Mutating a nanobody against a helicase-associated domain-containing protein

The target is a helicase-associated domain-containing protein from Streptomycetaceae.

Target sequence: MVYCIEKLGRGSGAFERGVAALAQYKNRASSLTAPRSHVEHLEDRTEVKLGVFLSNTKSRRAKLTEDKLQALADLGLHWP

Starting nanobody, numbered sequentially along the chain: DVQLVESGGGLVHPGGSLRLSCAASGRTSSLKYMGWFRQAPGKDREFVAAIRLKYGLIYYADSVQGRFTISRDNDKNSVYLQMNSLKPEDTAVYYCAASVKYGPPGKDFPADYWGRGTQVTVSS

Predicted structure:
């Protein structure tokens, strides 16, 4: 199965922008791993610090809602 | 408690375009995904495209990637399928589907609700 990022509208939250950036990065790089310093540029010119997003999300994973965990799982992102 | 109504099907020549619409009504706040399946005569129903209503992740079957575009209207719980560069093998009944369950879209898309379908015919 192949997937693409949806273009984000104004007013998107930080988690929504992080997920869009991760999906875009995965499609381009075929990877869910990015350097901590990596910044992803969305089509609406939003800059997302994807490396930081991945690190923070991992650190806070026990506090993520099921909806957020499942969105990350849709992209194949899991942590032991 | 959720109804799905498709529209936009029809007859087109190869290379043509159609835009399908699906309007969801009823208790739509629990929906996680909306999407499209299709079924040609004598064949199994096949996944076409889906969108995760929260966060906007989009999924396509390989056979339609680059030719079909799924989109949605946030205010109406409606989804659209823009079908370009249509081929005879795209001929099928297209069904809108929706799910209240999580799971990766595709063949095993966990649809809970189905529309009645709309016919798309691509013929010379």
């Amino acid at each position: 199965m192949v997937y693409c990022i949806e273009k984000l509208g104004r007013g998107s939250g930080a988690f929504e922008r992080g997920v869009a950036a991760l999906a875009q990065y995965k499609n381009r790089a075929s990877s869910l791993t990015a350097p901590r310093s990596h910044v992803e540029h969305l089509e609406d010119r939003t800059e997302v610090k994807l490396g930081v997003f991945l690190s923070n999300t991992k650190s806070r994973r026990a506090k993520l809602t099921e909806d957020k965990l499942q969105a990350l799982a849709d992209l194949g992102l899991h942590w032991p | 408690d959720v109804q799905l109504v498709e529209s936009g099907g029809g007859l087109v020549h190869p290379g043509g375009s159609l835009r399908l619409s699906c309007a969801a009504s009823g208790r739509t706040s629990s929906l996680k995904y909306m999407g499209w399946f299709r079924q040609a005569p004598g064949k199994d129903r096949e996944f076409v495209a889906a969108i995760r209503l929260k966060y906007g992740l989009i999924y396509y079957a390989d056979s339609v990637q680059g030719r079909f575009t799924i989109s949605r209207d946030n205010d109406k719980n409606s989804v659209y399928l823009q079908m370009n560069s249509l081929k005879p093998e795209d001929t099928a009944v297209y069904y809108c589907a929706a799910s209240v369950k999580y799971g990766p879209p595709g063949k095993d898309f966990p649809a809970d609700y189905w529309g009645r379908g709309t016919q798309v015919t691509v013929s010379s």

All structures and binding outcomes described here are computed rather than measured.

1. The first mutation is Y33->H in the nanobody's CDR1, where the tyrosine hydrogen-bonds to target D74. Predicted binding is essentially unchanged, and the starting design is kept. The histidine finds no stable partner, which suggests that this hydrogen bond is dispensable in the starting design.

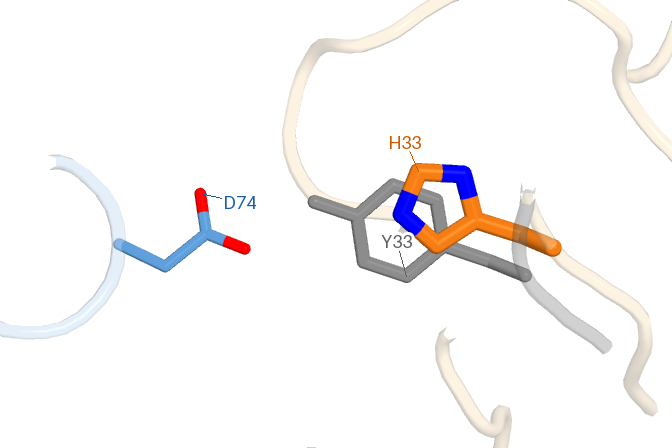
Y33->H beside target D74, with the old side chain gray, the new one orange and the target blue. These views use one predicted model apiece and draw its polar contacts as dashes; the discussion ignores those that don't recur across predictions.

2. Y55->F removes the hydroxyl from a CDR2 ring lying against target F15, E16, D67, K68 and A71. The variant performs about as well as the starting design in silico and is not adopted. Phenylalanine keeps the same neighbors, so the ring probably does most of the work.

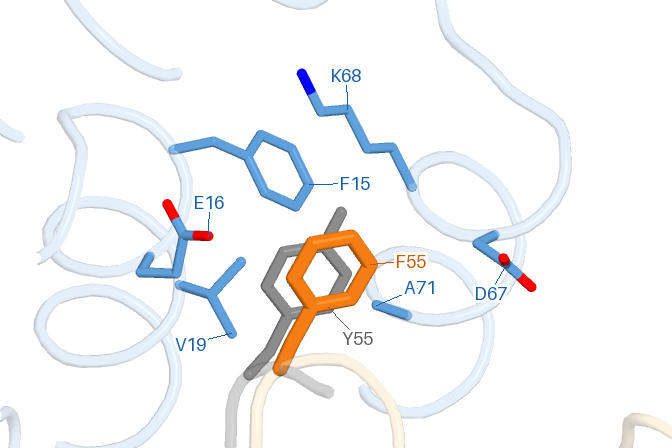
Y55->F among target F15, E16, V19, D67, K68 and A71.

3. This step combines L57->F, Y102->N and G106->S. In CDR2, L57 touches target V19 and L75. In CDR3, Y102 lies against target E66, D67 and Q70 and hydrogen-bonds to D67, while G106 grazes target M1. The combination is predicted to impair binding. No reliable model of the complex emerges, so contacts cannot show which mutation is responsible.

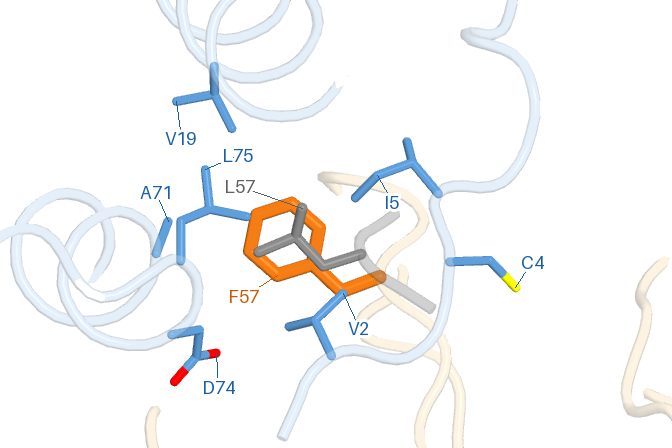
L57->F near target I5, V19, A71 and L75.

4. R52->L replaces a CDR2 arginine that forms a salt bridge with target D74, hydrogen-bonds to the D67 backbone and touches A71. The variant outperforms the starting design in silico and becomes the best design so far. Leucine keeps only the A71 contact. Target D74 loses its hydrogen bond to binder Y59 but gains one to the G103 backbone, along with packing from Y33 and Y102. A compact nonpolar side chain may suit the alanine's methyl group while letting neighboring loops settle around the aspartate.

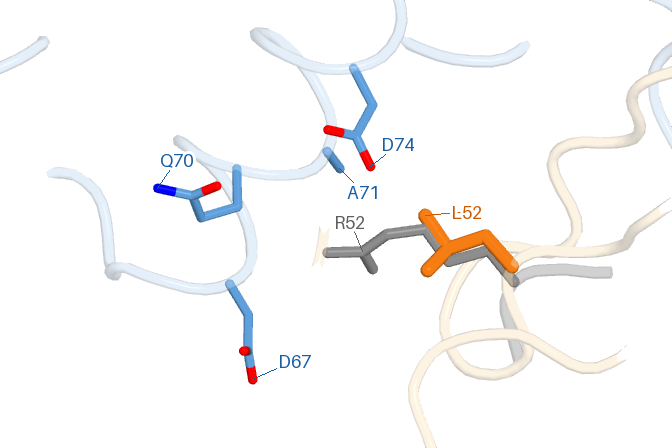
R52->L facing target D67, Q70, A71 and D74.

5. L57->N, I58->M and G103->S come together. L57 sits against target I5, V19 and L75, I58 pairs its backbone with target C4 and touches E6, and the G103 backbone bonds to target D74. Predicted binding is severely impaired, and the nanobody cannot be placed with confidence. A polar amide in a hydrophobic patch is a plausible cause, though the other mutations may contribute.

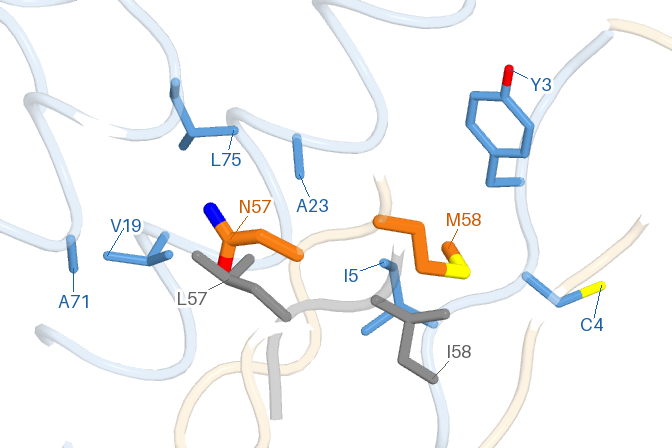
L57->N and I58->M near target C4, I5, V19 and L75.

6. The reversal L52->R is joined by I58->T and P104->I. Beforehand, L52 touches target A71, I58 meets target C4 and E6, and P104 rests on target D74. This variant underperforms in silico. Arginine forms salt bridges with target D67 and D74, threonine keeps the backbone pairing and adds a hydrogen bond to target C4, and isoleucine reaches target M1. Binder Y33, F47 and K54 all lose packing, which may outweigh the added polar bonds.

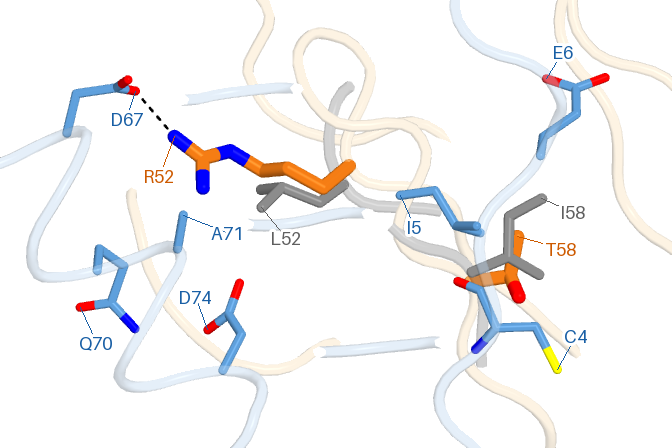
I58->T and L52->R with target C4, E6, D67, A71 and D74.

7. Y33->H is now made in the design carrying L52, where the tyrosine both presses against target D74 and hydrogen-bonds to it. The mutation is predicted to impair binding. Histidine touches target Q70 instead, and binder Y102 loses its bond to target D67 and its contact with D74. In this setting, the tyrosine seems to support the arrangement around the aspartate.

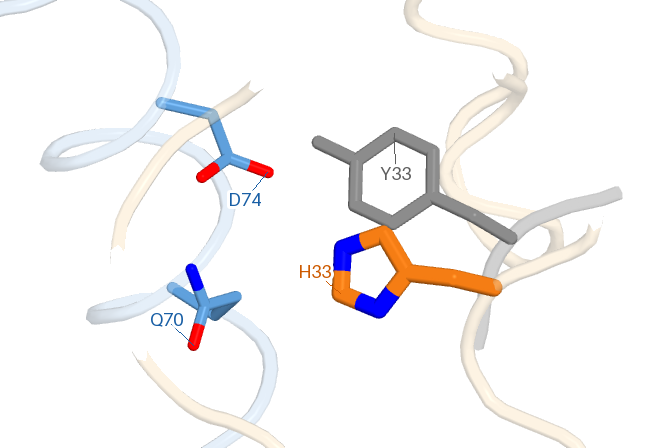
Y33->H beside target Q70 and D74.

8. G56->V adds a branched side chain to a CDR2 position that only brushes target I5 and E6. The variant underperforms badly in silico and yields no dependable complex. Glycine may be needed because space is tight, or because the loop takes a backbone shape that valine resists.

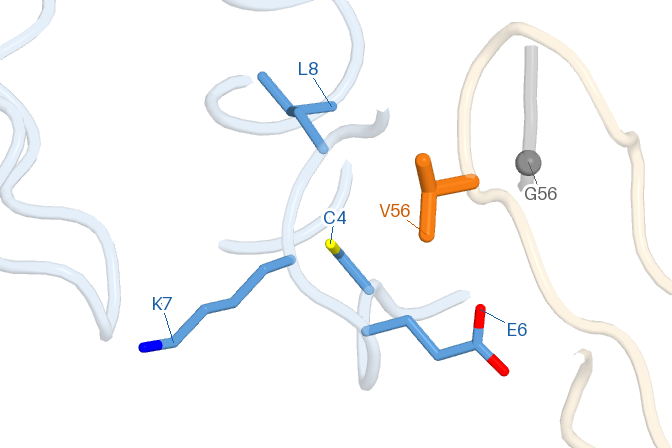
G56->V near target C4, E6, K7 and L8.

9. Y102->N is made alone, replacing a tyrosine that hydrogen-bonds to target D67 and lies across D67, Q70 and D74. It is predicted to impair binding sharply, and the binding geometry becomes uncertain. Asparagine can form hydrogen bonds but is probably too short to cover successive turns of the target helix.

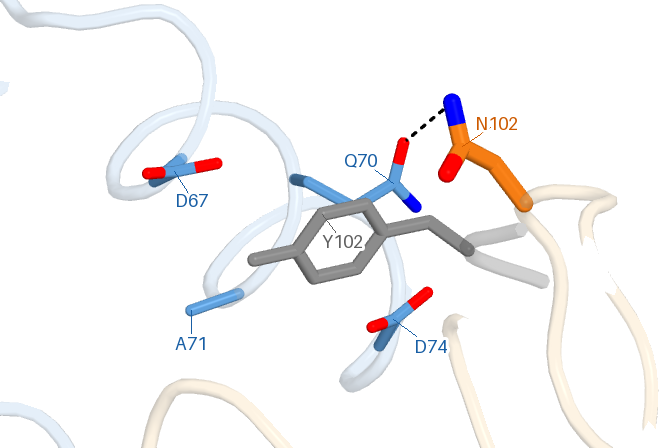
Y102->N opposite target D67, Q70, A71 and D74.

10. L57->F is combined with K101->R and G103->F. L57 contacts target I5, V19 and L75, K101 has no lasting partner, and the G103 backbone bonds to target D74. In silico, the variant underperforms by a wide margin. With no trustworthy model, the cause is open, although either new ring could crowd the interface.

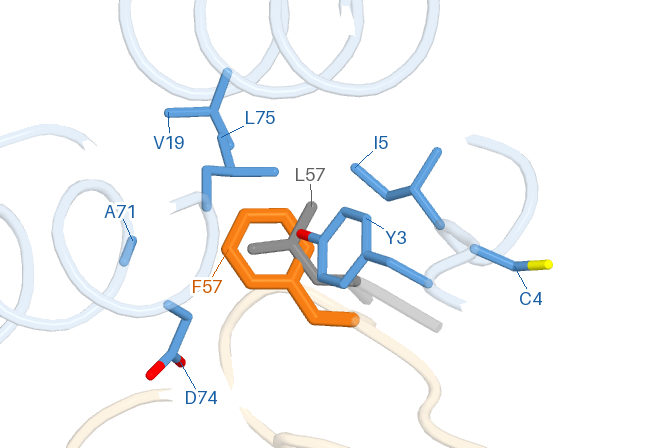
L57->F among target I5, V19, A71, D74 and L75.

11. K32->N, Y33->H and L57->Y alter, respectively, a salt bridge to target D67, the contacts with target D74, and the packing against target I5, V19 and L75. Together they are predicted to impair binding greatly, leaving no convincing complex. Every variant that replaces L57 has fared worse, hinting that leucine fits this patch, but none changes it alone.

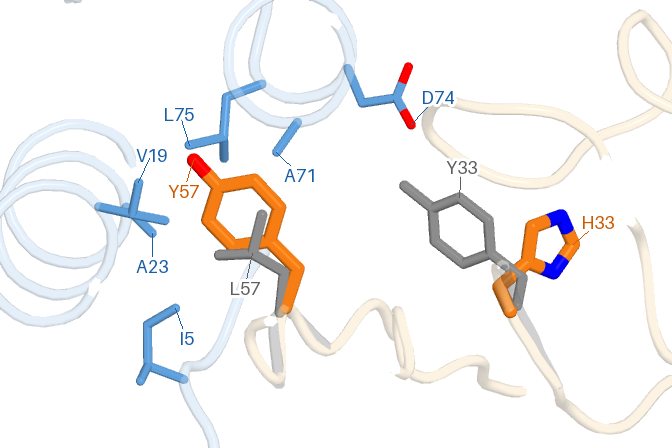
L57->Y and Y33->H, laid onto the earlier design's pose, near target I5, V19, D74 and L75.

12. Y102->K puts a flexible, positively charged chain in place of the ring spanning target D67, Q70 and D74. The variant markedly underperforms the best design so far in silico. Lysine touches target Q70 and forms a salt bridge with E66, but it leaves D67 and D74, and binder G103 loses its bond to D74. Charge pairing apparently cannot replace the ring's broad contact.

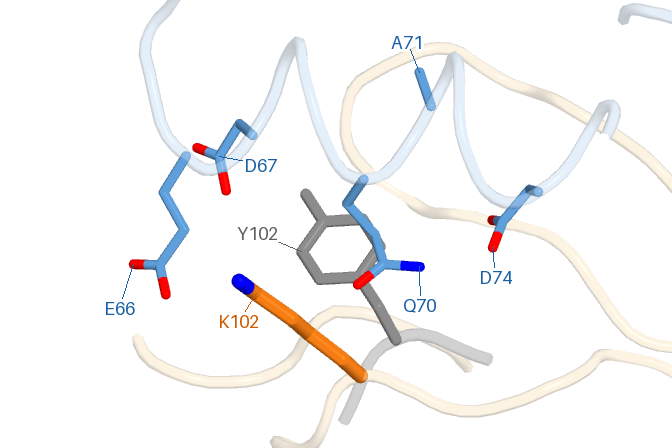
Y102->K with target E66, D67, Q70, A71 and D74.

13. Y102->Q offers the same target residues, D67, Q70 and D74, a neutral amide longer than asparagine. Predicted binding is again heavily impaired, with no well-defined complex. Extra reach does not help, which strengthens the inference that the aromatic ring matters.

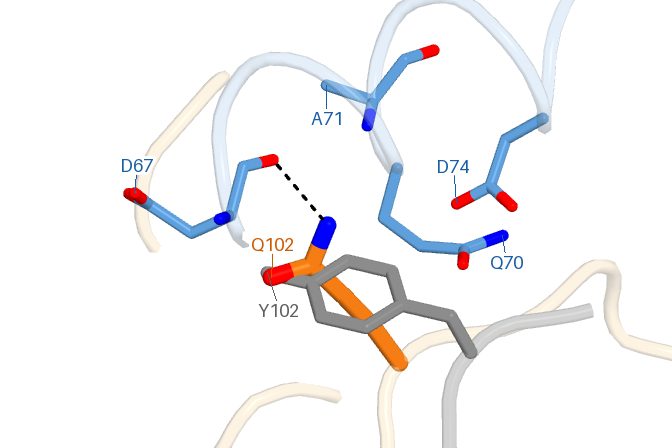
Y102->Q opposite target D67, Q70, A71 and D74.

14. This step brings Y59->R in CDR2, with P104->G and K107->H in CDR3. Y59 lies against target M1 and Y3, P104 touches target D74, and K107 makes no persistent contact. The set is predicted to improve binding, and all three are carried forward. Arginine retains the tyrosine's neighbors and reaches target D74, the glycine backbone bonds to target Q70, and histidine skims D74. Binder Y33 gains a hydrogen bond to target Q70, and binder Y55 takes over from Y102 in bonding to target D67. A positive charge near the aspartate and a more pliable CDR3 may both help, but their effects cannot be separated.

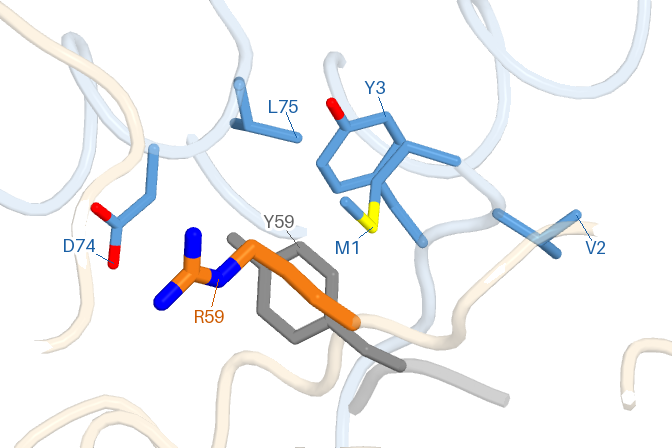
Y59->R near target M1, V2, Y3, D74 and L75.

15. L52->Y places a large ring where leucine meets target A71. The variant underperforms severely in silico. Tyrosine keeps that contact and bonds to the target D67 backbone, but the contacts that binder Y55, R59 and G104 have just gained disappear. Like arginine, it may be too large to let its neighbors settle.

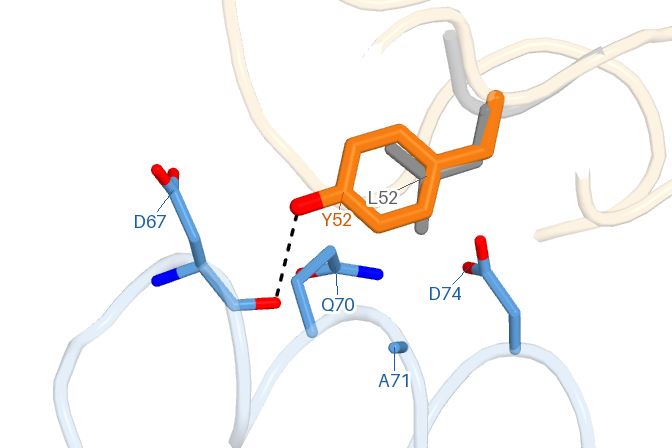
L52->Y facing target D67, Q70, A71 and D74.

16. Y33->H is applied to the design from step 14, where the tyrosine touches and hydrogen-bonds to both target Q70 and D74. Here it is predicted to improve binding and is kept. Histidine stays against both residues and retains the bond to D74. It adds no contact that explains the gain, though the smaller ring may fit better beside the altered loops.

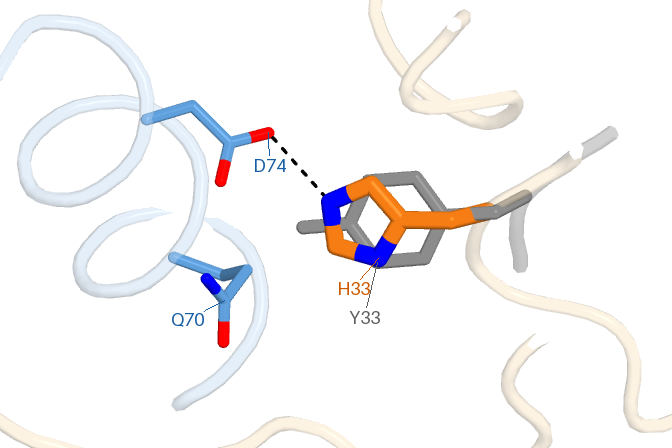
Y33->H beside target Q70 and D74.

The best design overall comes from step 16 and carries Y33->H, R52->L, Y59->R, P104->G and K107->H. It far outperforms the starting nanobody in silico, and its interface is modelled with confidence.

Final sequence: DVQLVESGGGLVHPGGSLRLSCAASGRTSSLKHMGWFRQAPGKDREFVAAILLKYGLIRYADSVQGRFTISRDNDKNSVYLQMNSLKPEDTAVYYCAASVKYGGPGHDFPADYWGRGTQVTVSS

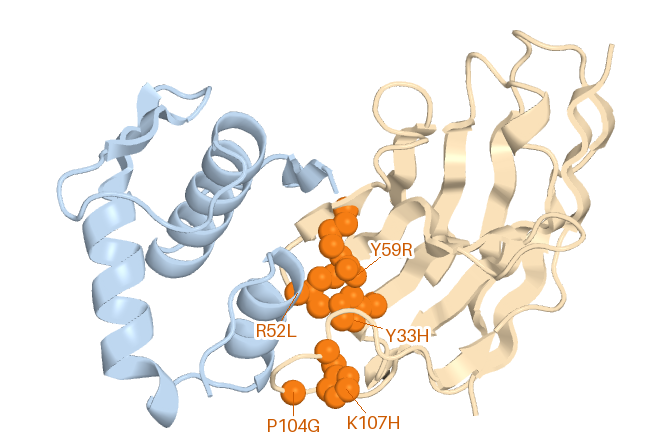
The final complex, with the target pale blue, the binder pale orange and side chains that differ from the start as orange spheres.

The predictions favor a binder that pairs with the target's N-terminal strand and covers the adjoining helices. The backbones of binder G56, I58 and Y60 bond to target E6, C4 and V2, and position 56 appears best left as glycine. Binder L57 supplies aliphatic packing against target I5, V19, A71 and L75. Position 55 accepts either tyrosine or phenylalanine, while position 52 favors leucine over the larger arginine or tyrosine.

Along the target helix bearing D67, Q70 and D74, the predictions favor tyrosine at binder position 102, and R59, G104 and H107 as a group. Histidine at 33 is favored only once that group is present, having been neutral or harmful earlier. The models argue against valine at 56, amides or lysine at 102 and, less certainly, polar or aromatic replacements at 57. Although this helix is acidic, giving up close packing for a salt bridge is expected to weaken binding.